Engineer: The target is an Artemisia annua protein annotated as an RNA-directed DNA polymerase with a reverse transcriptase zinc-binding domain, possibly just one domain of it.

Target: MLSIRDMIKGHVIYEIGSGDRISMWYDKWNQHGPLCDIISKRARYEARLDDNLKVSEMIVNRKWVWPDGWEDRFPVLKDLGVPDLTNKEDKVMWLTNNSQTVMFSTKQAWSDLRDVWPSVVWKNVVWFK

Starting minibinder: SLSSSEKLSLAMKIFEIFEAIIDAIEEFEKENPGASSEELKAIEESLNSSFLSFLLAIVKVLD

In silico complex, binder last:
């Protein structure tokens, strides 16, 4: 079921600066979406990776430092380019319905959500009586 | 962990806030025709930034 959380979160994307404030797992910073949807919490725990790990902490010498075997277990990681980390602040951006990454504006977000928002409310009423 | 009724109420409240923010920005522009583009942009950016923070907080609470 599509929830308010999932609908908003699907439009929130991060533009990487330093990578120090972006969750490796829970924030959408790549085209595959949040990595938690692909890599289970158990897999991360077994690899001794912090639940609060930041993107920059997985990059050493401009390369990903994946646990052994992860590229075979999770093939999408092979496609994942290493971002160029800078001294700039990480930015929260909005991914439009047209797949454009823009600065958040209430008008743009409303335009992207308004047609779907009533449908989400309707489904919640019907499905939950 | 919200009930179905509470989730519906929250969704409608967020909907109303979207409309209120948009109306506030438009009303400010209408009431301040002499305002510089820098002043208008600062107000708009402040409202947008605050609302974005609110939405992100909602996402976390509903997690």
């Amino acid at each position: 079921m599509l929830s308010i959380r999932d609908m908003i979160k699907g439009h929130v994307i991060y533009e990487i600066g330093s990578g120090d404030r972006i969750s490796m797992w829970y924030d959408k910073w790549n085209q595959h979406g949040p990595l938690c949807d692909i890599i289970s919490k158990r897999a991360r725990y077994e690899a001794r990776l912090d639940d609060n790990l930041k993107v920059s902490e997985m990059i050493v010498n401009r390369k990903w430092v994946w646990p052994d075997g992860w590229e075979d277990r999770f093939p999408v990681l092979k496609d994942l380019g290493v971002p160029d980390l800078t001294n700039k602040e990480d930015k929260v951006m909005w991914l439009t319905n047209n797949s454009q990454t823009v600065m958040f504006s209430t008008k743009q977000a409303w335009s992207d959500l308004r047609d779907v928002w009533p449908s989400v409310v309707w489904k919640n009423v019907v499905w939950f009586k | 962990s919200l009930s179905s009724s509470e989730k519906l109420s929250l969704a409608m409240k967020i909907f109303e806030i979207f409309e209120a923010i948009i109306d506030a920005i438009e009303e400010f522009e209408k009431e301040n025709p002499g305002a510089s583009s820098e002043e208008l942009k600062a107000i708009e950016e402040s409202l947008n930034s605050s609302f974005l923070s609110f939405l992100l907080a909602i996402v976390k609470v509903l997690d």

How does this design sit?

Analyst: Every structure and outcome here is a computed view of the interface, with no laboratory measurement behind it. The 63-residue binder lays two helices against a largely hydrophobic surface. The first runs past the target's Ile4, Trp117, Trp110 and Thr106. The second covers the target's Phe104, Val92, Val12 and Ile8. Binder Asn48 hydrogen-bonds to target Thr106, and binder Asp63 forms a salt bridge with target Arg5. This design is our template until a candidate outranks it.

Engineer: Binder Leu10 only grazes target Ile4. What does Leu10Lys do?

Analyst: Predicted affinity decreases sharply. The candidate has no reliable placement on the target, so there are no new contacts to read. A charge may be unwelcome beside the hydrophobic Ile4.

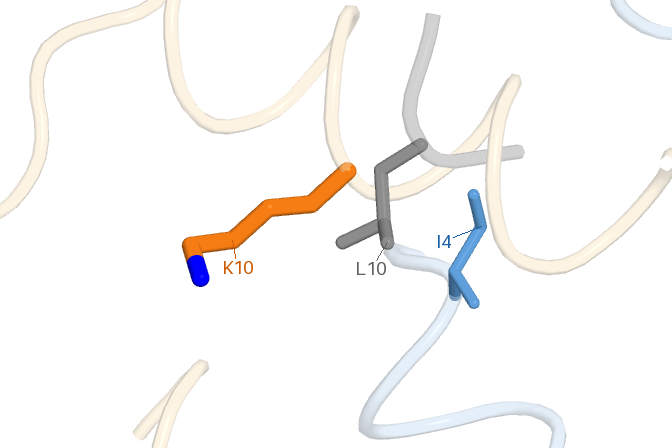
Leu10Lys beside target Ile4, with the old side chain gray, the new one orange and target residues blue. These views use one predicted model apiece and draw its polar contacts as dashes; the text follows the consensus of the predictions, so the two can differ.

Engineer: And Leu10Thr, at that same light contact?

Analyst: It is expected to hurt, and again the binding geometry is uncertain. Threonine is short, polar and less suited to a helix than leucine. Both results suggest this position needs hydrophobic bulk, so Leu10 stays.

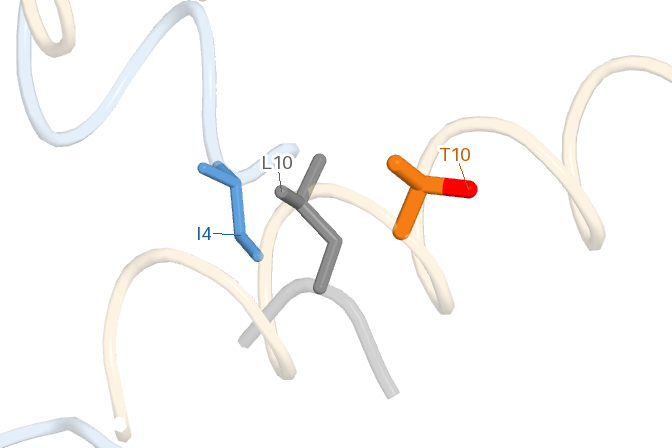
Leu10Thr near target Ile4.

Engineer: What about Phe18Tyr + Leu55Ile? Binder Phe18 lies against the target's Thr106, Ala109, Trp110 and Leu113, while Leu55 meets its Ile8 and Phe104.

Analyst: This is expected to be a much weaker binder, with no dependable pose. Tyrosine brings a hydroxyl into a mostly nonpolar site, and isoleucine branches closer to the backbone. Either could spoil the fit, and the pair doesn't tell us which.

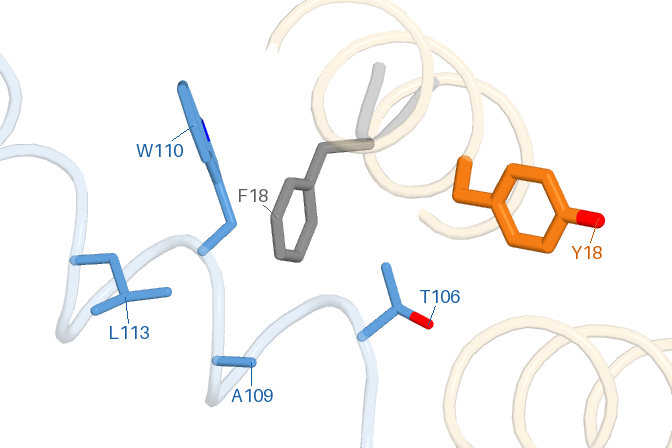
Phe18Tyr among target Thr106, Ala109, Trp110 and Leu113.

Engineer: Suppose the only substitution is Leu55Phe, where the leucine touches target Ile8 and Phe104.

Analyst: It is far inferior by the score, and the complex cannot be placed with confidence. The ring is probably too large or too rigid for the space leucine fills.

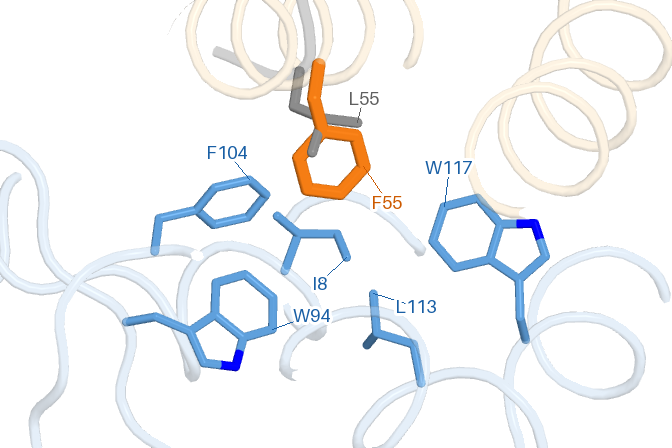
Leu55Phe with target Ile8, Trp94, Phe104, Leu113 and Trp117.

Engineer: How does Met12Lys + Leu62Gln fare? Binder Met12 has no consistent partner, and Leu62, in the tail, rests on target Ile4 and Arg5.

Analyst: Predicted affinity increases, and this becomes the template. Lys12 also stays clear of the target, while Gln62 just brushes Arg5. Binder Ile14 and Phe15 now reach target Ile4, and Lys7 meets target Ser3. Target Trp117 loses its contact with Ile14 and its backbone hydrogen bond with Ala11. Polar side chains may suit these peripheral positions, but neither substitution can take the credit alone.

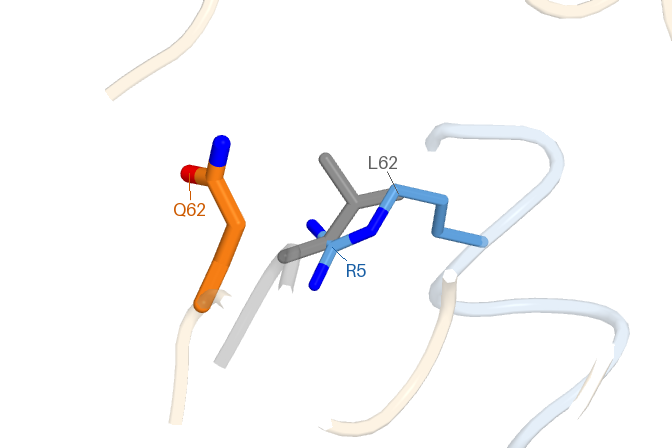
Leu62Gln near target Arg5, with the old binder laid onto the new pose.

Engineer: Leu47, on the binder's second helix, makes no lasting contact with the target. What happens with Leu47Tyr?

Analyst: It is expected to help, so Tyr47 joins the template. The tyrosine finds no regular partner either. Elsewhere, binder Ile14 gains target Ile8 and Phe15 loses target Leu113. These contacts don't explain the gain.

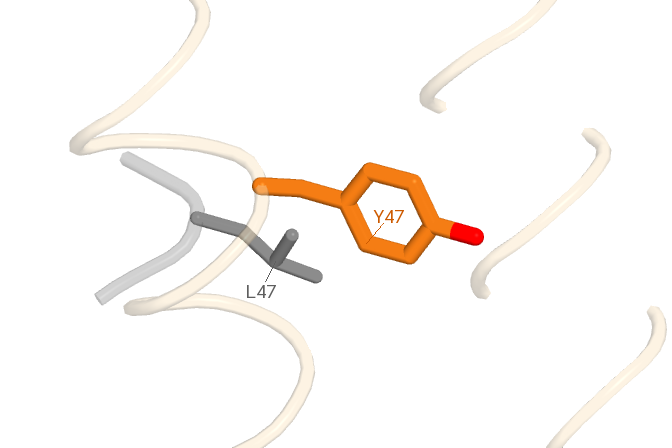
Leu47Tyr, with no target residue close enough to draw.

Engineer: In this template, binder Glu16 sits against target Phe128. How about Glu16Trp?

Analyst: Predicted affinity is lower. Trp16 holds no stable contact with the target, so the hypothetical ring pairing with Phe128 does not appear. Binder Glu19 picks up target Trp110, while Lys7 leaves Ser3. A large aromatic group left without a partner may be the cost. Glu16 remains.

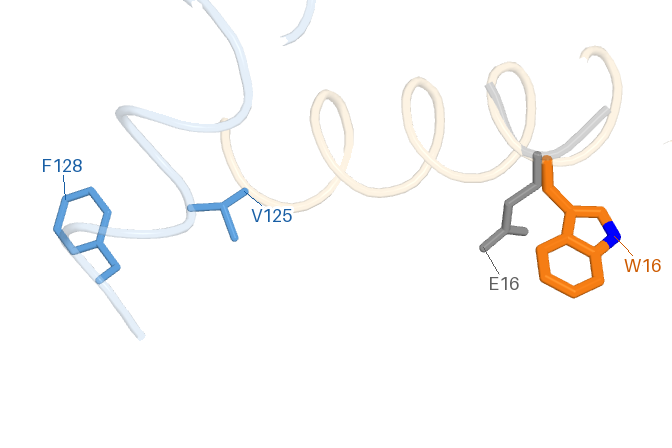
Glu16Trp with target Val125 and Phe128.

Engineer: Binder Val59 nestles against target Ile8 and Lys9 and has a backbone hydrogen bond with Arg5. What comes of Val59Glu?

Analyst: Predicted affinity decreases steeply, and no trustworthy pose emerges. Although the target's Arg5 and Lys9 are positive, valine seems to be serving as a hydrophobic plug against Ile8 and the carbon chain of Lys9. A carboxylate would be costly to bury there.

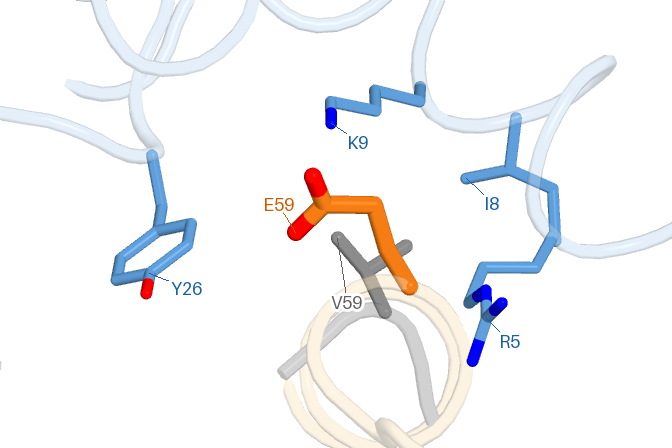
Val59Glu among target Arg5, Ile8, Lys9 and Tyr26.

Engineer: Binder Leu10 now leans on target Ile4. What about Leu10Phe?

Analyst: That candidate is superior by the score and takes over as the template. Phe10 keeps the Ile4 contact, binder Phe15 regains target Leu113, and Ile14 lets go of Ile8. Taken with lysine and threonine, this suggests the position prefers a large nonpolar side chain.

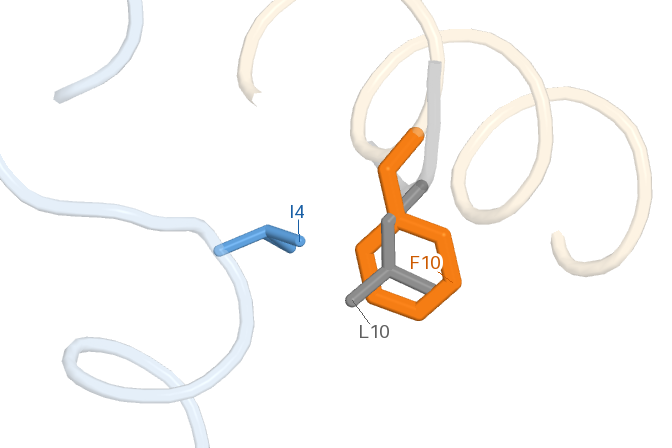
Leu10Phe beside target Ile4.

Engineer: Next door, binder Ala11 fits against target Ile4 and Trp117. What does Ala11Leu give?

Analyst: It is expected to hurt a great deal. Leu11 touches the same two residues, but binder Phe15 loses target Leu113 and Trp122. The longer side chain likely props the helix away from the surface, so Ala11 is kept.

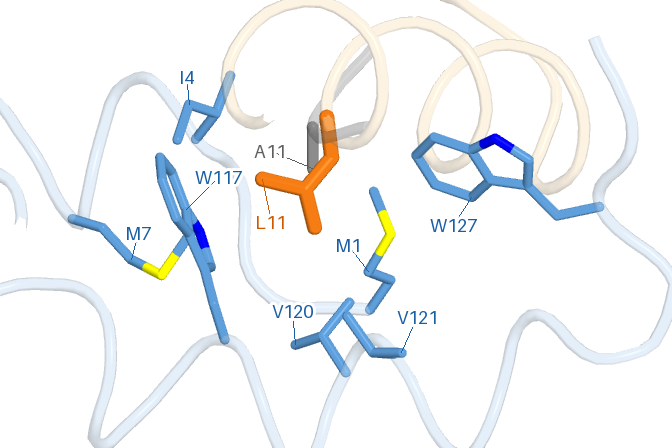
Ala11Leu with nearby target residues, including Ile4, Met7, Trp117 and Val120.

Engineer: Binder Phe15 contacts the target's Ile4, Trp110, Leu113, Trp117 and Trp122. How does Phe15Lys compare?

Analyst: It is expected to be a stronger binder, and Lys15 is carried forward. The lysine touches only Trp110. However, binder Ala11 recovers its backbone hydrogen bond with target Trp117 and reaches Pro118, and Ile14 returns to Trp117. Binder Phe10 gives up Ile4, and Phe51 gives up Phe104. Removing the ring may let the helix settle against Trp117, while lysine can lay its carbon chain along Trp110 and leave its charge in water.

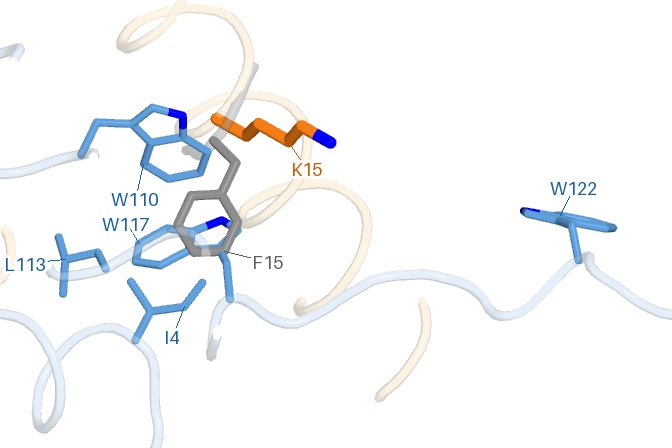
Phe15Lys with target Ile4, Trp110, Leu113, Trp117 and Trp122.

Engineer: With binder Ala11 now touching target Ile4, Trp117 and Pro118, and making that hydrogen bond, what does Ala11Trp do?

Analyst: Predicted affinity is much lower. Trp11 spreads over target Ile4, Arg5, Ile8 and Trp117, but the hydrogen bond and Pro118 contact disappear. Despite some gains nearby, the binder's second helix also suffers: Asn48 loses Phe104, Leu55 loses Ile8 and Ile58 loses Arg5. As with leucine, extra bulk appears to obstruct a close approach.

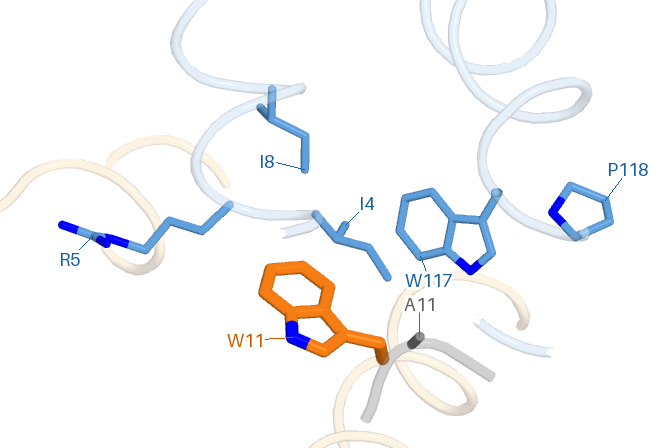
Ala11Trp among target Ile4, Arg5, Ile8, Trp117 and Pro118.

Engineer: Consider Lys15Met + Glu19Met. Binder Lys15 lies along target Trp110, which Glu19 only skims.

Analyst: The pair is far inferior by the score. Both methionines contact Trp110, and Met15 adds target Leu113 and Arg114. Yet binder Ala11 loses the Trp117 hydrogen bond and Pro118, and Ile14 loses Trp117, reversing what Lys15 brought. Added hydrophobic contact here may pull the helix out of its better position, though the two substitutions can't be separated.

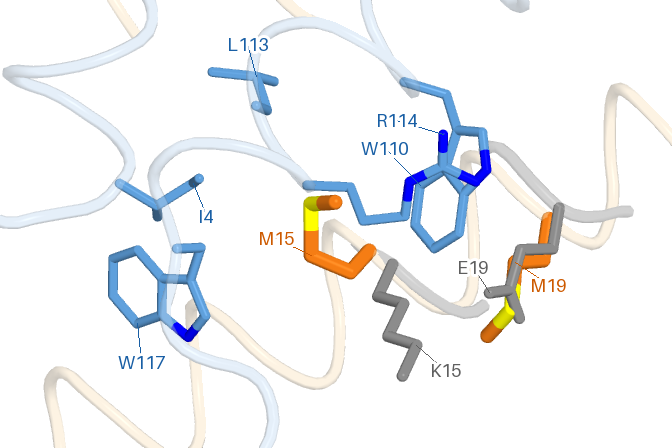
Lys15Met + Glu19Met with target Ile4, Trp110, Leu113, Arg114 and Trp117.

Engineer: Binder Ile14 rests on target Trp117. What is the effect of Ile14Ala?

Analyst: Predicted affinity decreases greatly. Ala14 still reaches Trp117, but binder Ala11 loses its side-chain contacts with Ile4, Trp117 and Pro118. Binder Phe18 gains Trp117, and Phe10 and Ile58 meet target Trp127. The interface seems to rearrange around the missing bulk, so Ile14 stays.

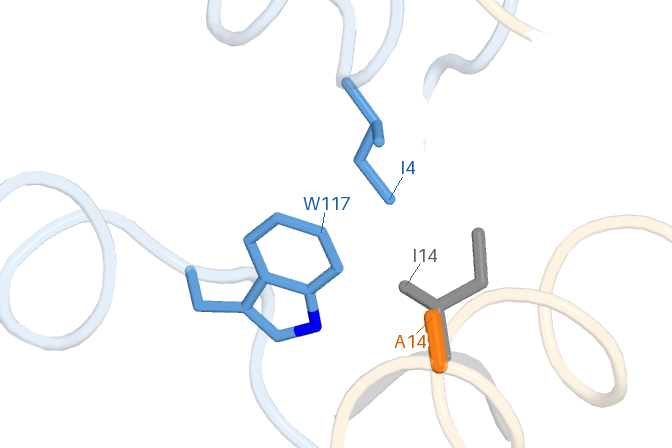
Ile14Ala with target Ile4 and Trp117.

Engineer: And Phe18Tyr + Gln62His? Binder Phe18 still sits among target Thr106, Ala109, Trp110 and Leu113, and Gln62 lies against Arg5.

Analyst: That is expected to be a far weaker binder. The pose shifts, Tyr18 retains only Thr106 and Trp110, and His62 hardly reaches Arg5. Binder Leu2 and Phe10 pick up target Ile4, while Ala11 loses Ile4, Pro118 and its hydrogen bond. Both candidates containing Tyr18 fare badly, which casts suspicion on the hydroxyl, but neither isolates it.

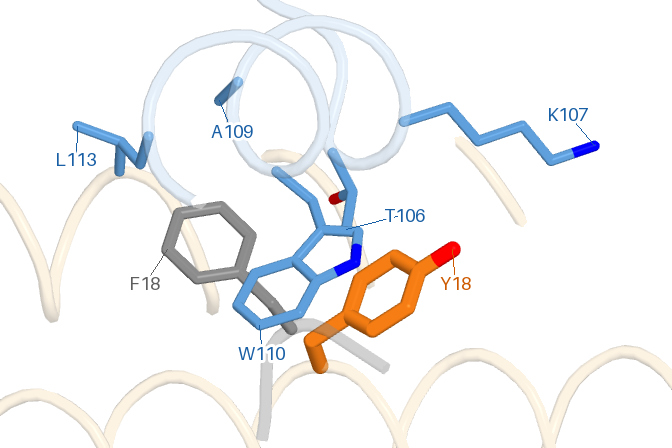
Phe18Tyr with target Thr106, Lys107, Ala109, Trp110 and Leu113.

Engineer: Binder Ile21 touches target Thr106. What about Ile21Leu?

Analyst: It is expected to hurt, and the template stands. Leu21 still touches Thr106, so the contacts offer no clear reason. Isoleucine's shape may simply fit better.

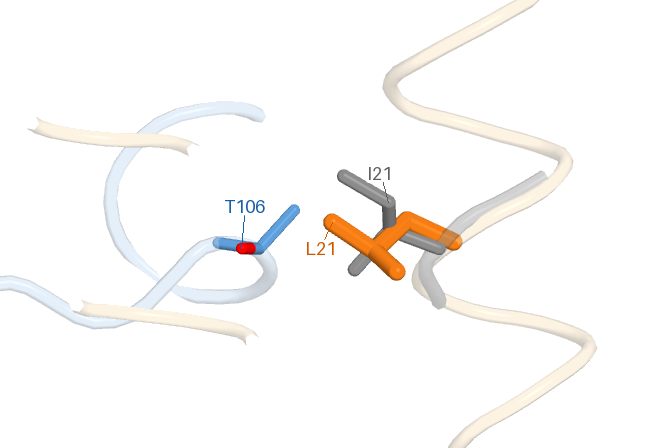
Ile21Leu beside target Thr106.

Engineer: Which design comes out best overall?

Analyst: The one carrying Leu10Phe + Met12Lys + Phe15Lys + Leu47Tyr + Leu62Gln. Its predicted affinity is much higher than the start's, and its modelled interface is confident.

Its sequence: SLSSSEKLSFAKKIKEIFEAIIDAIEEFEKENPGASSEELKAIEESYNSSFLSFLLAIVKVQD

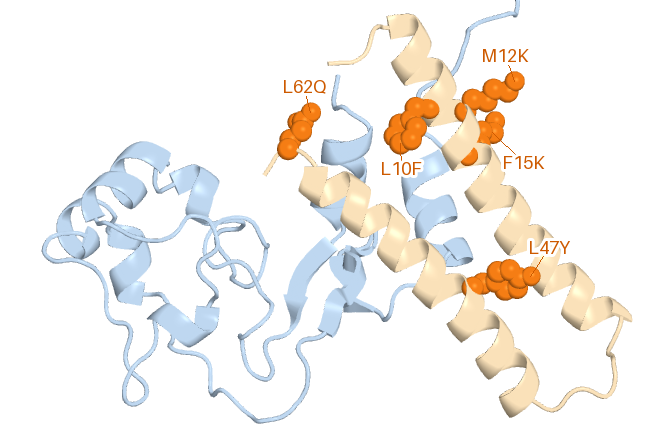
The whole final complex, with the target pale blue, the binder pale orange and the side chains that differ from the start as orange spheres.

Engineer: So what does this target want from a binder?

Analyst: The predictions favor two closely fitted helices. On the binder's first, they favor small Ala11 and bulkier Ile14 against target Trp117, Phe18 among Thr106, Ala109, Trp110 and Leu113, and Ile21 at Thr106. Position 10 prefers a large hydrophobe, even though its Ile4 contact does not persist. Position 15 does better with lysine along Trp110 than with phenylalanine.

On the second helix, they favor Leu55 against target Ile8 and Phe104, and nonpolar Val59 against Ile8 and Lys9. Other contacts appear in the best model but are untested by substitution. These include binder Asn48's hydrogen bonds to Thr106, Leu52 and Leu56 on Val92, and salt bridges from Lys60 to Asp27 and from Asp63 to Arg5 and Lys9. Lys12 with Gln62 is favored as a pair, and Tyr47 for reasons that are unclear.

The predictions argue against enlarging binder positions 11 or 55, shrinking 14, putting a charge at 10 or 59, and placing tryptophan at 16. Tyrosine at 18 and paired methionines at 15 and 19 also look unfavorable. Extra contacts at one side chain seem to count for less than keeping both helices well seated.